# A nanobody against ribonuclease VapC

The starting design was a 119-residue nanobody (VHH) modelled against ribonuclease VapC from Halorubraceae. Residues are numbered sequentially along each chain, not by an antibody scheme.

Target sequence: MKVLDATFLIDYGNEVDAAAKYLLDHSDEQFCIPAPVYTEYLLGTVHSNASTDIDAARAELSWADVIETDESTAVRAAELGDEIGPEGPELTAIDGLVAAVADELNATLVSRDNDLTHAAAREVLAVDDYRA

Starting nanobody: QVQLVESGGGLVQPGGSLRLSCAASGFTFEDYLMYWVRQAPGKGPEWLSHMISEEVPGKYTDSVKGRFTISRDNAKNTLYLQMNSLKPDDTAVYYCVARPIGRASLLYWGQGTQVTVSS

Co-folded model of the target and the binder:
Amino acid sequence: MKVLDATFLIDYGNEVDAAAKYLLDHSDEQFCIPAPVYTEYLLGTVHSNASTDIDAARAELSWADVIETDESTAVRAAELGDEIGPEGPELTAIDGLVAAVADELNATLVSRDNDLTHAAAREVLAVDDYRA
Amino acid sequence: QVQLVESGGGLVQPGGSLRLSCAASGFTFEDYLMYWVRQAPGKGPEWLSHMISEEVPGKYTDSVKGRFTISRDNAKNTLYLQMNSLKPDDTAVYYCVARPIGRASLLYWGQGTQVTVSS
Repeated sequence: MKVLDATFLIDYGNEVDAAAKYLLDHSDEQFCIPAPVYTEYLLGTVHSNASTDIDAARAELSWADVIETDESTAVRAAELGDEIGPEGPELTAIDGLVAAVADELNATLVSRDNDLTHAAAREVLAVDDYRA
Repeated sequence: QVQLVESGGGLVQPGGSLRLSCAASGFTFEDYLMYWVRQAPGKGPEWLSHMISEEVPGKYTDSVKGRFTISRDNAKNTLYLQMNSLKPDDTAVYYCVARPIGRASLLYWGQGTQVTVSS
């Protein structure tokens, strides 16, 4: 099971070969997208077009499950930030929620983000950098 | 040249069953995300089901969940839709659609097969 972050979906939407290869190489696995990351993808298509077909944008990601986030997800995000510690990266709100979803699902987080791929974050989370 | 050819449509009574097939050629079938889409007269397309691989269970829209089953046979380059407990509201043209895995904007459509559910 893989959890995708905003950096992955940005590269997917831009037709970047590394993201495409990762999806192809792991097509036998379940892919999950946290709701805040899904929101950023949809808003990105709205801002890029004079007239937006939201149903078409949703179809572009239909191969993945969208995971809801709630109060427990937010608390878990803060706990993970504390576990990473003061010498590790400071996670943004969205990175924290993504990490929490991956942790709750016992999934591997897929990212090229410098904070989520940082050694201190990798001590707490299973992370695949799809550019490697 | 990419080709998708649907078959198995027809006239069926309410409560009946049909199995649709989509024969694919001109591409590496296992590298493609496969969909079933239907369009009833005067309505927009409805994306019913998709399957990324043989190993991952298919996904379904609520209107067909529990009644329809998507499957694929990569060795035969064929996508299937088993349709059970058919209702008049299932009357539509059914399309096989293919998207290369990892590509957001590229789609290939079949010509469709008619399914008519009536007494």

CDR1 rested D31 on the target's L24 and L33 on its W63. CDR2 reached the target's S27–F31 stretch and S62, and its K59 formed a salt bridge with target D65. CDR3 laid I101 against the target's helical L23 and L24, while R103, A104 and S105 met target Y12, E15 and D17.

Every structure here, and every gain, loss or neutral effect, is a computational estimate rather than a measurement. Each variant carried nanobody mutations made on the incumbent, the best design so far, and was compared with it.

## R103->F

R103->F in CDR3 gave a large predicted loss. The arginine had formed a salt bridge with target D17 and a hydrogen bond to the E15 backbone, neither of which a phenyl ring can supply. That may have mattered in this background, but the variant had no reliable pose to inspect.

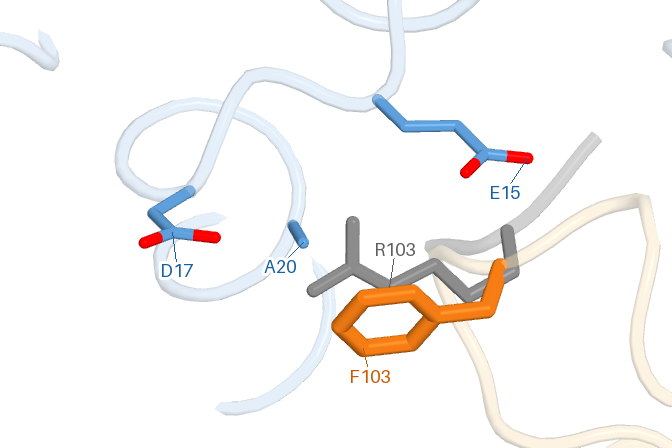
R103->F beside target E15, D17 and A20, with the old side chain gray, the new one orange and target residues blue. The close-ups each come from a single predicted structure, whose polar contacts are dashed; the text goes by what most predictions agree on, which may be fewer bonds.

## G102->N/R103->Q

The CDR3 pair G102->N/R103->Q underperformed in silico. G102 had only grazed target Y12, E15, A20 and L23. Asparagine added bulk there, while glutamine removed the charge that had paired with target D17. The variant could not be placed with confidence, and the effects could not be separated.

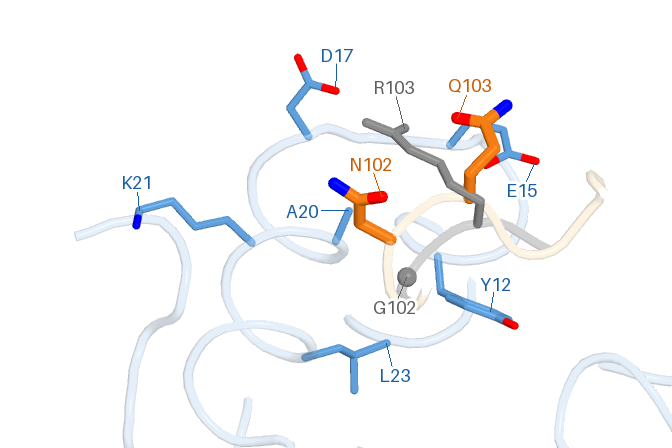
G102->N/R103->Q laid onto the earlier design's pose, near target E15, D17, A20 and L23.

## A104->S

A104->S in CDR3 was predicted to diminish binding sharply. Alanine had packed against target Y12, with a backbone hydrogen bond to E15. A hydroxyl so near the backbone may have suited that nonpolar contact poorly, although no trustworthy pose emerged to test the idea.

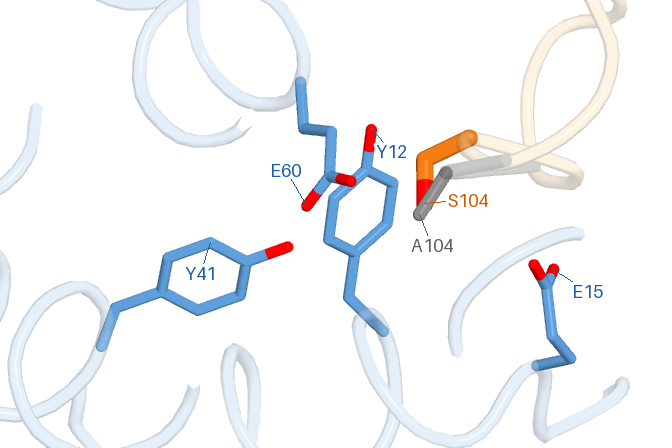
A104->S laid onto the earlier design's pose, near target Y12, E15, Y41 and E60.

## S53->G

S53->G in CDR2 was inferior by the score. Serine had hydrogen-bonded to the backbone of target S27. Glycine lacks the hydroxyl and adds flexibility, so the loop may have lost an anchor; its new placement was uncertain.

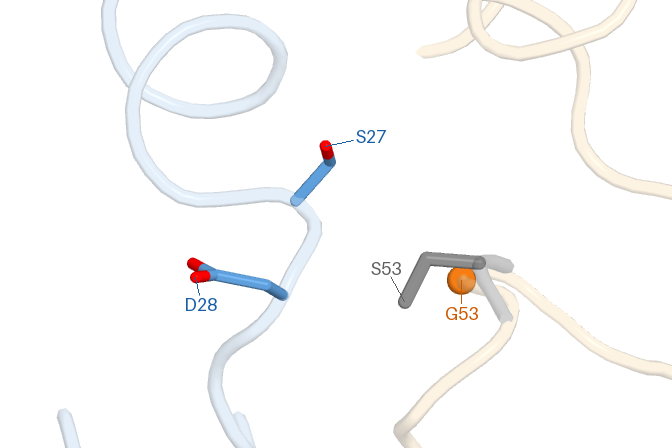
S53->G near target S27 and D28.

## S53->A/I101->A

Combining S53->A in CDR2 with I101->A in CDR3 was computed to be strongly unfavorable. The pair removed both the hydroxyl facing target S27 and most of the side chain covering target L23 and L24. Either could have contributed, and the modelling settled on no convincing complex.

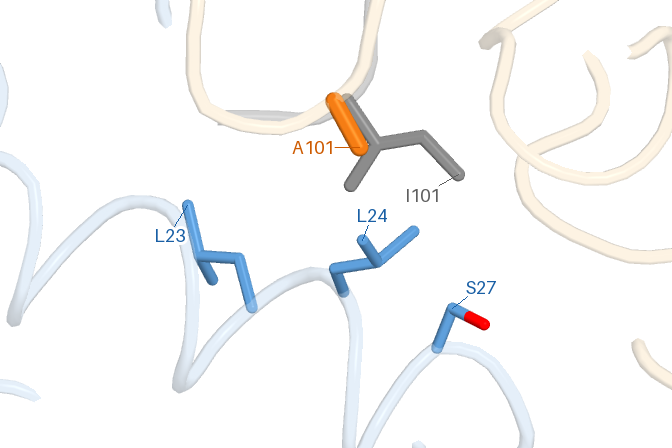
I101->A laid onto the earlier design's pose, near target L23, L24 and S27.

## R99->Y

R99->Y in CDR3 underperformed badly in silico. Arginine had only brushed target A59 and E60, and tyrosine yielded no dependable pose. Such light contact did not explain the size of the loss, though a positive charge may have been useful near the acidic E60.

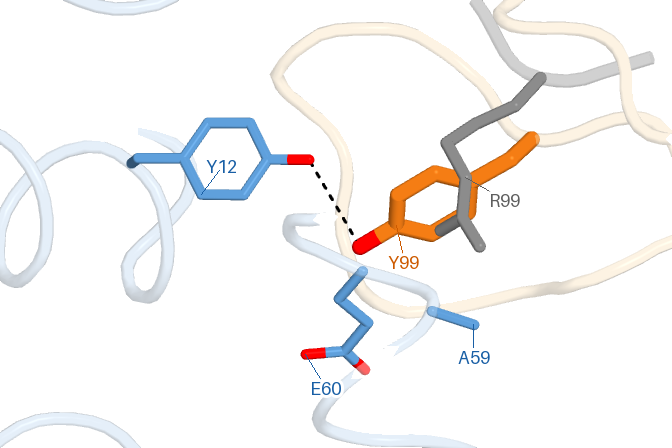
R99->Y near target Y12, A59 and E60.

## P100->H

P100->H in CDR3 brought a predicted gain and became the incumbent. Proline had made no lasting contact with the target, whereas histidine packed against target L24, already touched by the nanobody's D31 and I101. Covering more of this leucine plausibly outweighed the loss of packing between nanobody H50 and target W63.

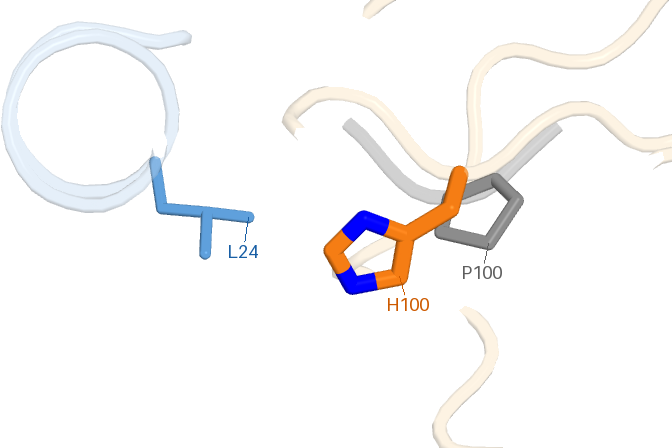
P100->H beside target L24.

## D31->G

D31->G in CDR1 was computed to be unfavorable. Aspartate had leaned on target L24, which glycine hardly reached. Even a charged residue can pack through its carbon atoms, and losing that cover probably accounted for the result.

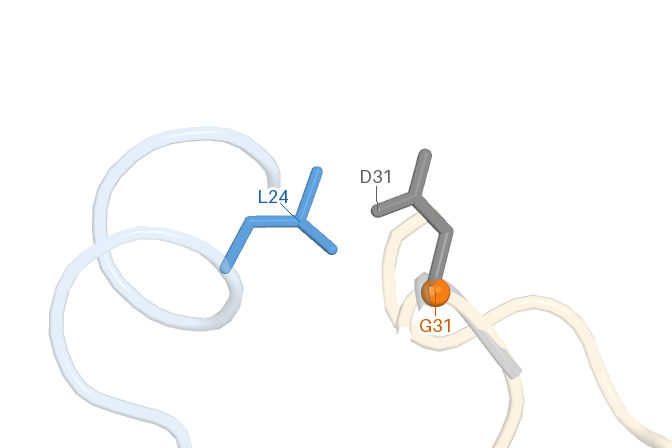
D31->G beside target L24.

## H100->Y/G102->A

The CDR3 variant H100->Y/G102->A was far inferior by the score. Tyrosine kept the contact with target L24, and alanine packed on target A20 and L24, more than glycine had managed. However, nanobody I101 lost target L23, and nanobody A104 lost its backbone hydrogen bond to target E15. Added bulk at either position may have displaced the loop, so that new contacts came at the cost of established ones.

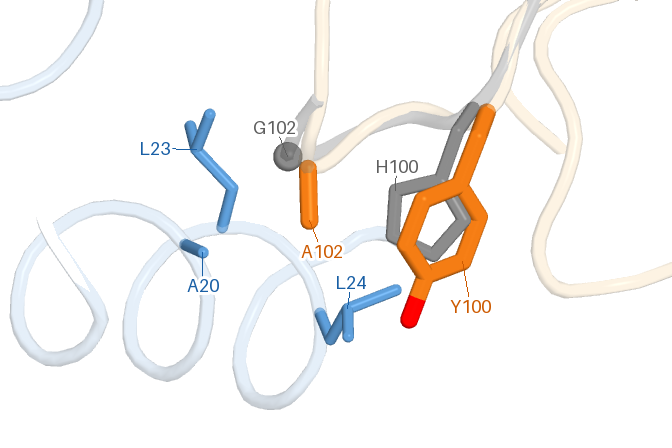
H100->Y/G102->A near target A20, L23 and L24.

## Y35->L

Y35->L in CDR1 produced a predicted loss. In the incumbent, tyrosine hydrogen-bonded to target S62 and the backbone of A59; the shorter, nonpolar leucine made no steady contact. Nanobody R99 gained a hydrogen bond to the backbone of target E60, apparently too little compensation.

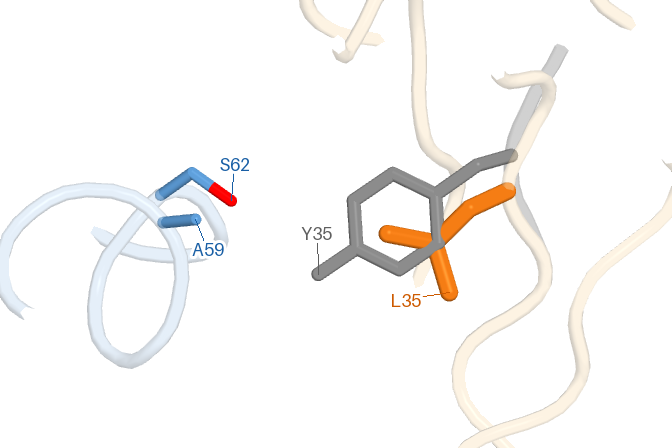
Y35->L near target A59 and S62.

## L33->I/R103->F

L33->I/R103->F, spanning CDR1 and CDR3, outperformed the incumbent in silico, and both mutations were carried forward. Isoleucine packed on target W63, as leucine had. Phenylalanine traded the salt bridge with target D17 for packing on E15 and A20. Nanobody H50 regained target W63, while nanobody Y35 lost its bond to the target's A59 backbone.

R103->F alone had fared very poorly in the starting design, but here it had both H100 and I33 for company. Its effect therefore seemed to depend on context, and neither new mutation could take sole credit.

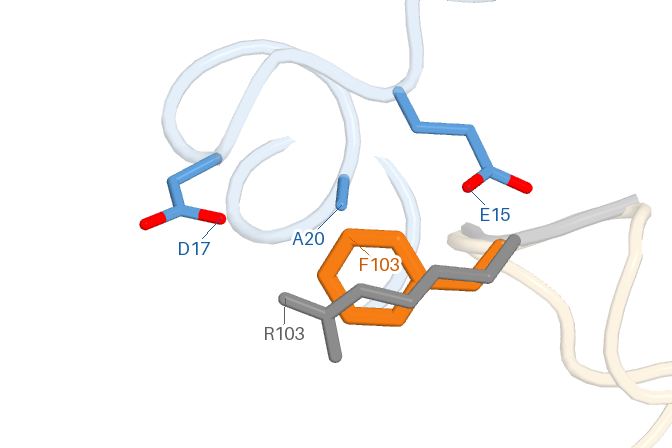
R103->F beside target E15, D17 and A20.

## Y35->F/G102->L

A large predicted loss followed Y35->F/G102->L, in CDR1 and CDR3. In this incumbent, Y35 only lightly touched target A59, S62 and W63, and G102 skimmed target Y12, A20 and L23. The pair removed a hydroxyl and put a bulky group beside the target helix. Without a credible pose, crowding remained only a possible cause.

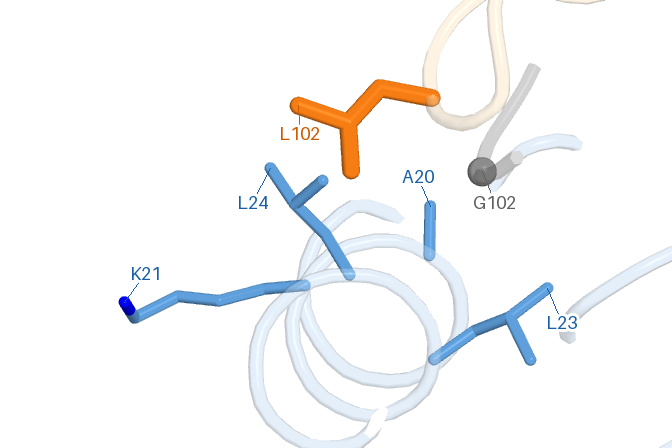
G102->L near target A20, K21, L23 and L24.

## A104->K

A104->K in CDR3 was predicted to boost binding, and this variant became the incumbent. Alanine had been packing on target E60, with a backbone hydrogen bond to E15. Lysine kept both, added packing on target Y12, G13 and E15, and formed a salt bridge with E60. Framework W47 also gained contact with target A59. Unlike the serine tried earlier, lysine offered a long carbon chain with its polar group at the tip, which probably suited this partly aromatic, partly acidic site.

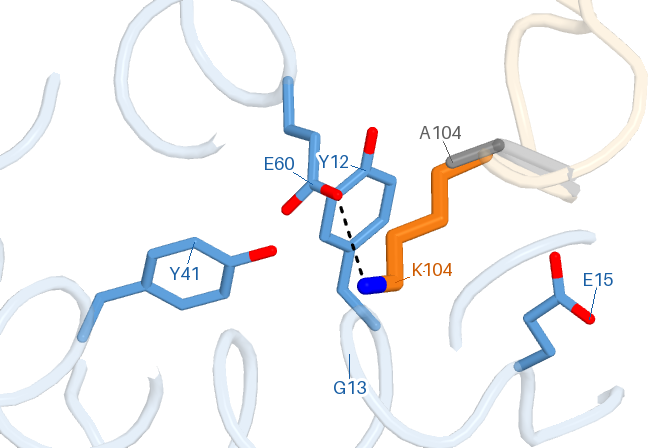
A104->K among target Y12, G13, E15, Y41 and E60.

## G102->M

G102->M in CDR3 was computed to be highly unfavorable. Glycine had sat in glancing contact with target Y12, A20 and L23, and methionine left the binding mode unresolved. This single mutation agreed with the paired variants carrying asparagine, alanine or leucine here, suggesting that the loop needed glycine's small size or backbone freedom.

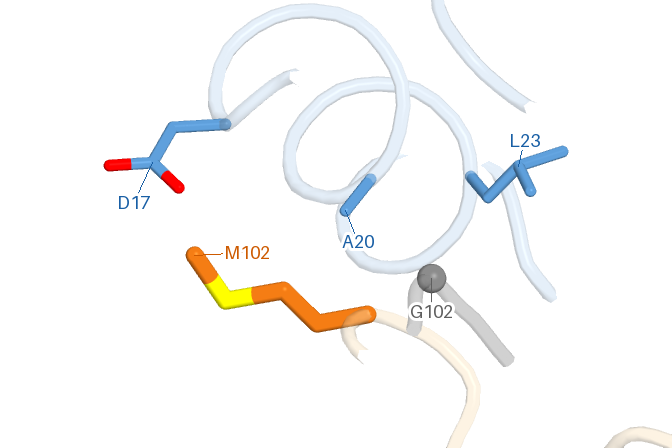
G102->M near target D17, A20 and L23.

## I33->M

I33->M in CDR1 was inferior to the incumbent by the score. Both side chains packed on target W63, but nanobody I52 lost its contact with target S27. The longer, more flexible methionine may have shifted the neighboring CDR2, though the contacts offered only a partial explanation.

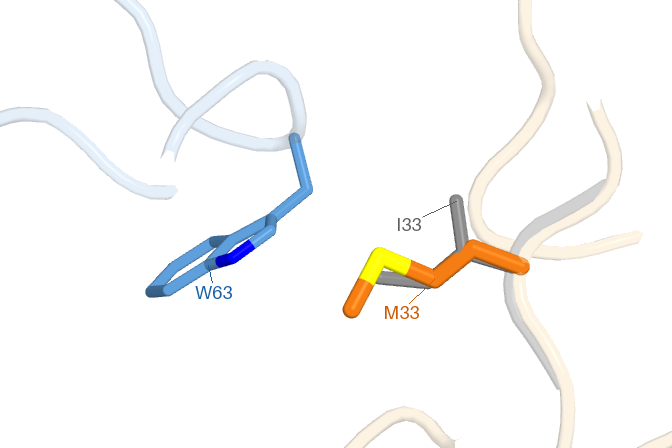
I33->M beside target W63.

## The resulting design

The best design overall carried L33->I/P100->H/R103->F/A104->K. It was far superior to the start by the score, and its interface was predicted with confidence.

Final nanobody: QVQLVESGGGLVQPGGSLRLSCAASGFTFEDYIMYWVRQAPGKGPEWLSHMISEEVPGKYTDSVKGRFTISRDNAKNTLYLQMNSLKPDDTAVYYCVARHIGFKSLLYWGQGTQVTVSS

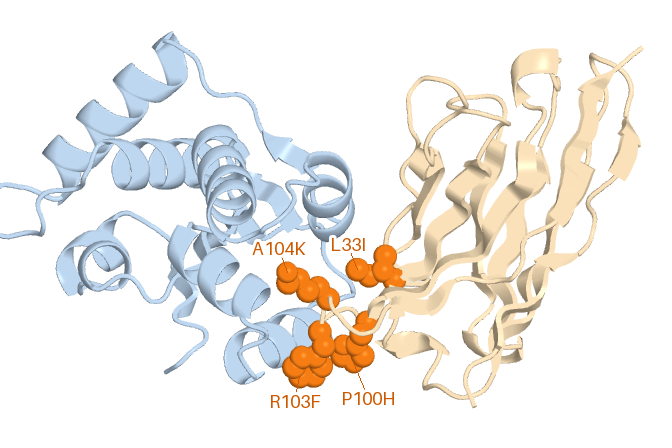
The whole final complex, with the target pale blue, the nanobody pale orange and side chains that differ from the start as orange spheres.

## What this target wants from a binder

The predictions favored covering the target's hydrophobic patches: L23 and L24 with nanobody I101, L24 also with D31 and H100, and W63 with H50, I52 and a branched aliphatic residue at 33. They favored a long, positive side chain at nanobody position 104, passing target Y12 to reach E60. An aromatic ring at 103, against target E15 and A20, was favored only in combination with other changes.

Polar anchors completed the modelled interface. Nanobody Y35 and H50 bonded to target S62, S53 to the target's S27 backbone, K104 and S105 to target E15, and K59 to target D65.

On the nanobody, the predictions argued against replacing G102, trimming D31 or S53 to glycine, or introducing methionine at 33, leucine at 35, tyrosine at 99 or serine at 104. Light contact with the target was no sign that a position was free to change.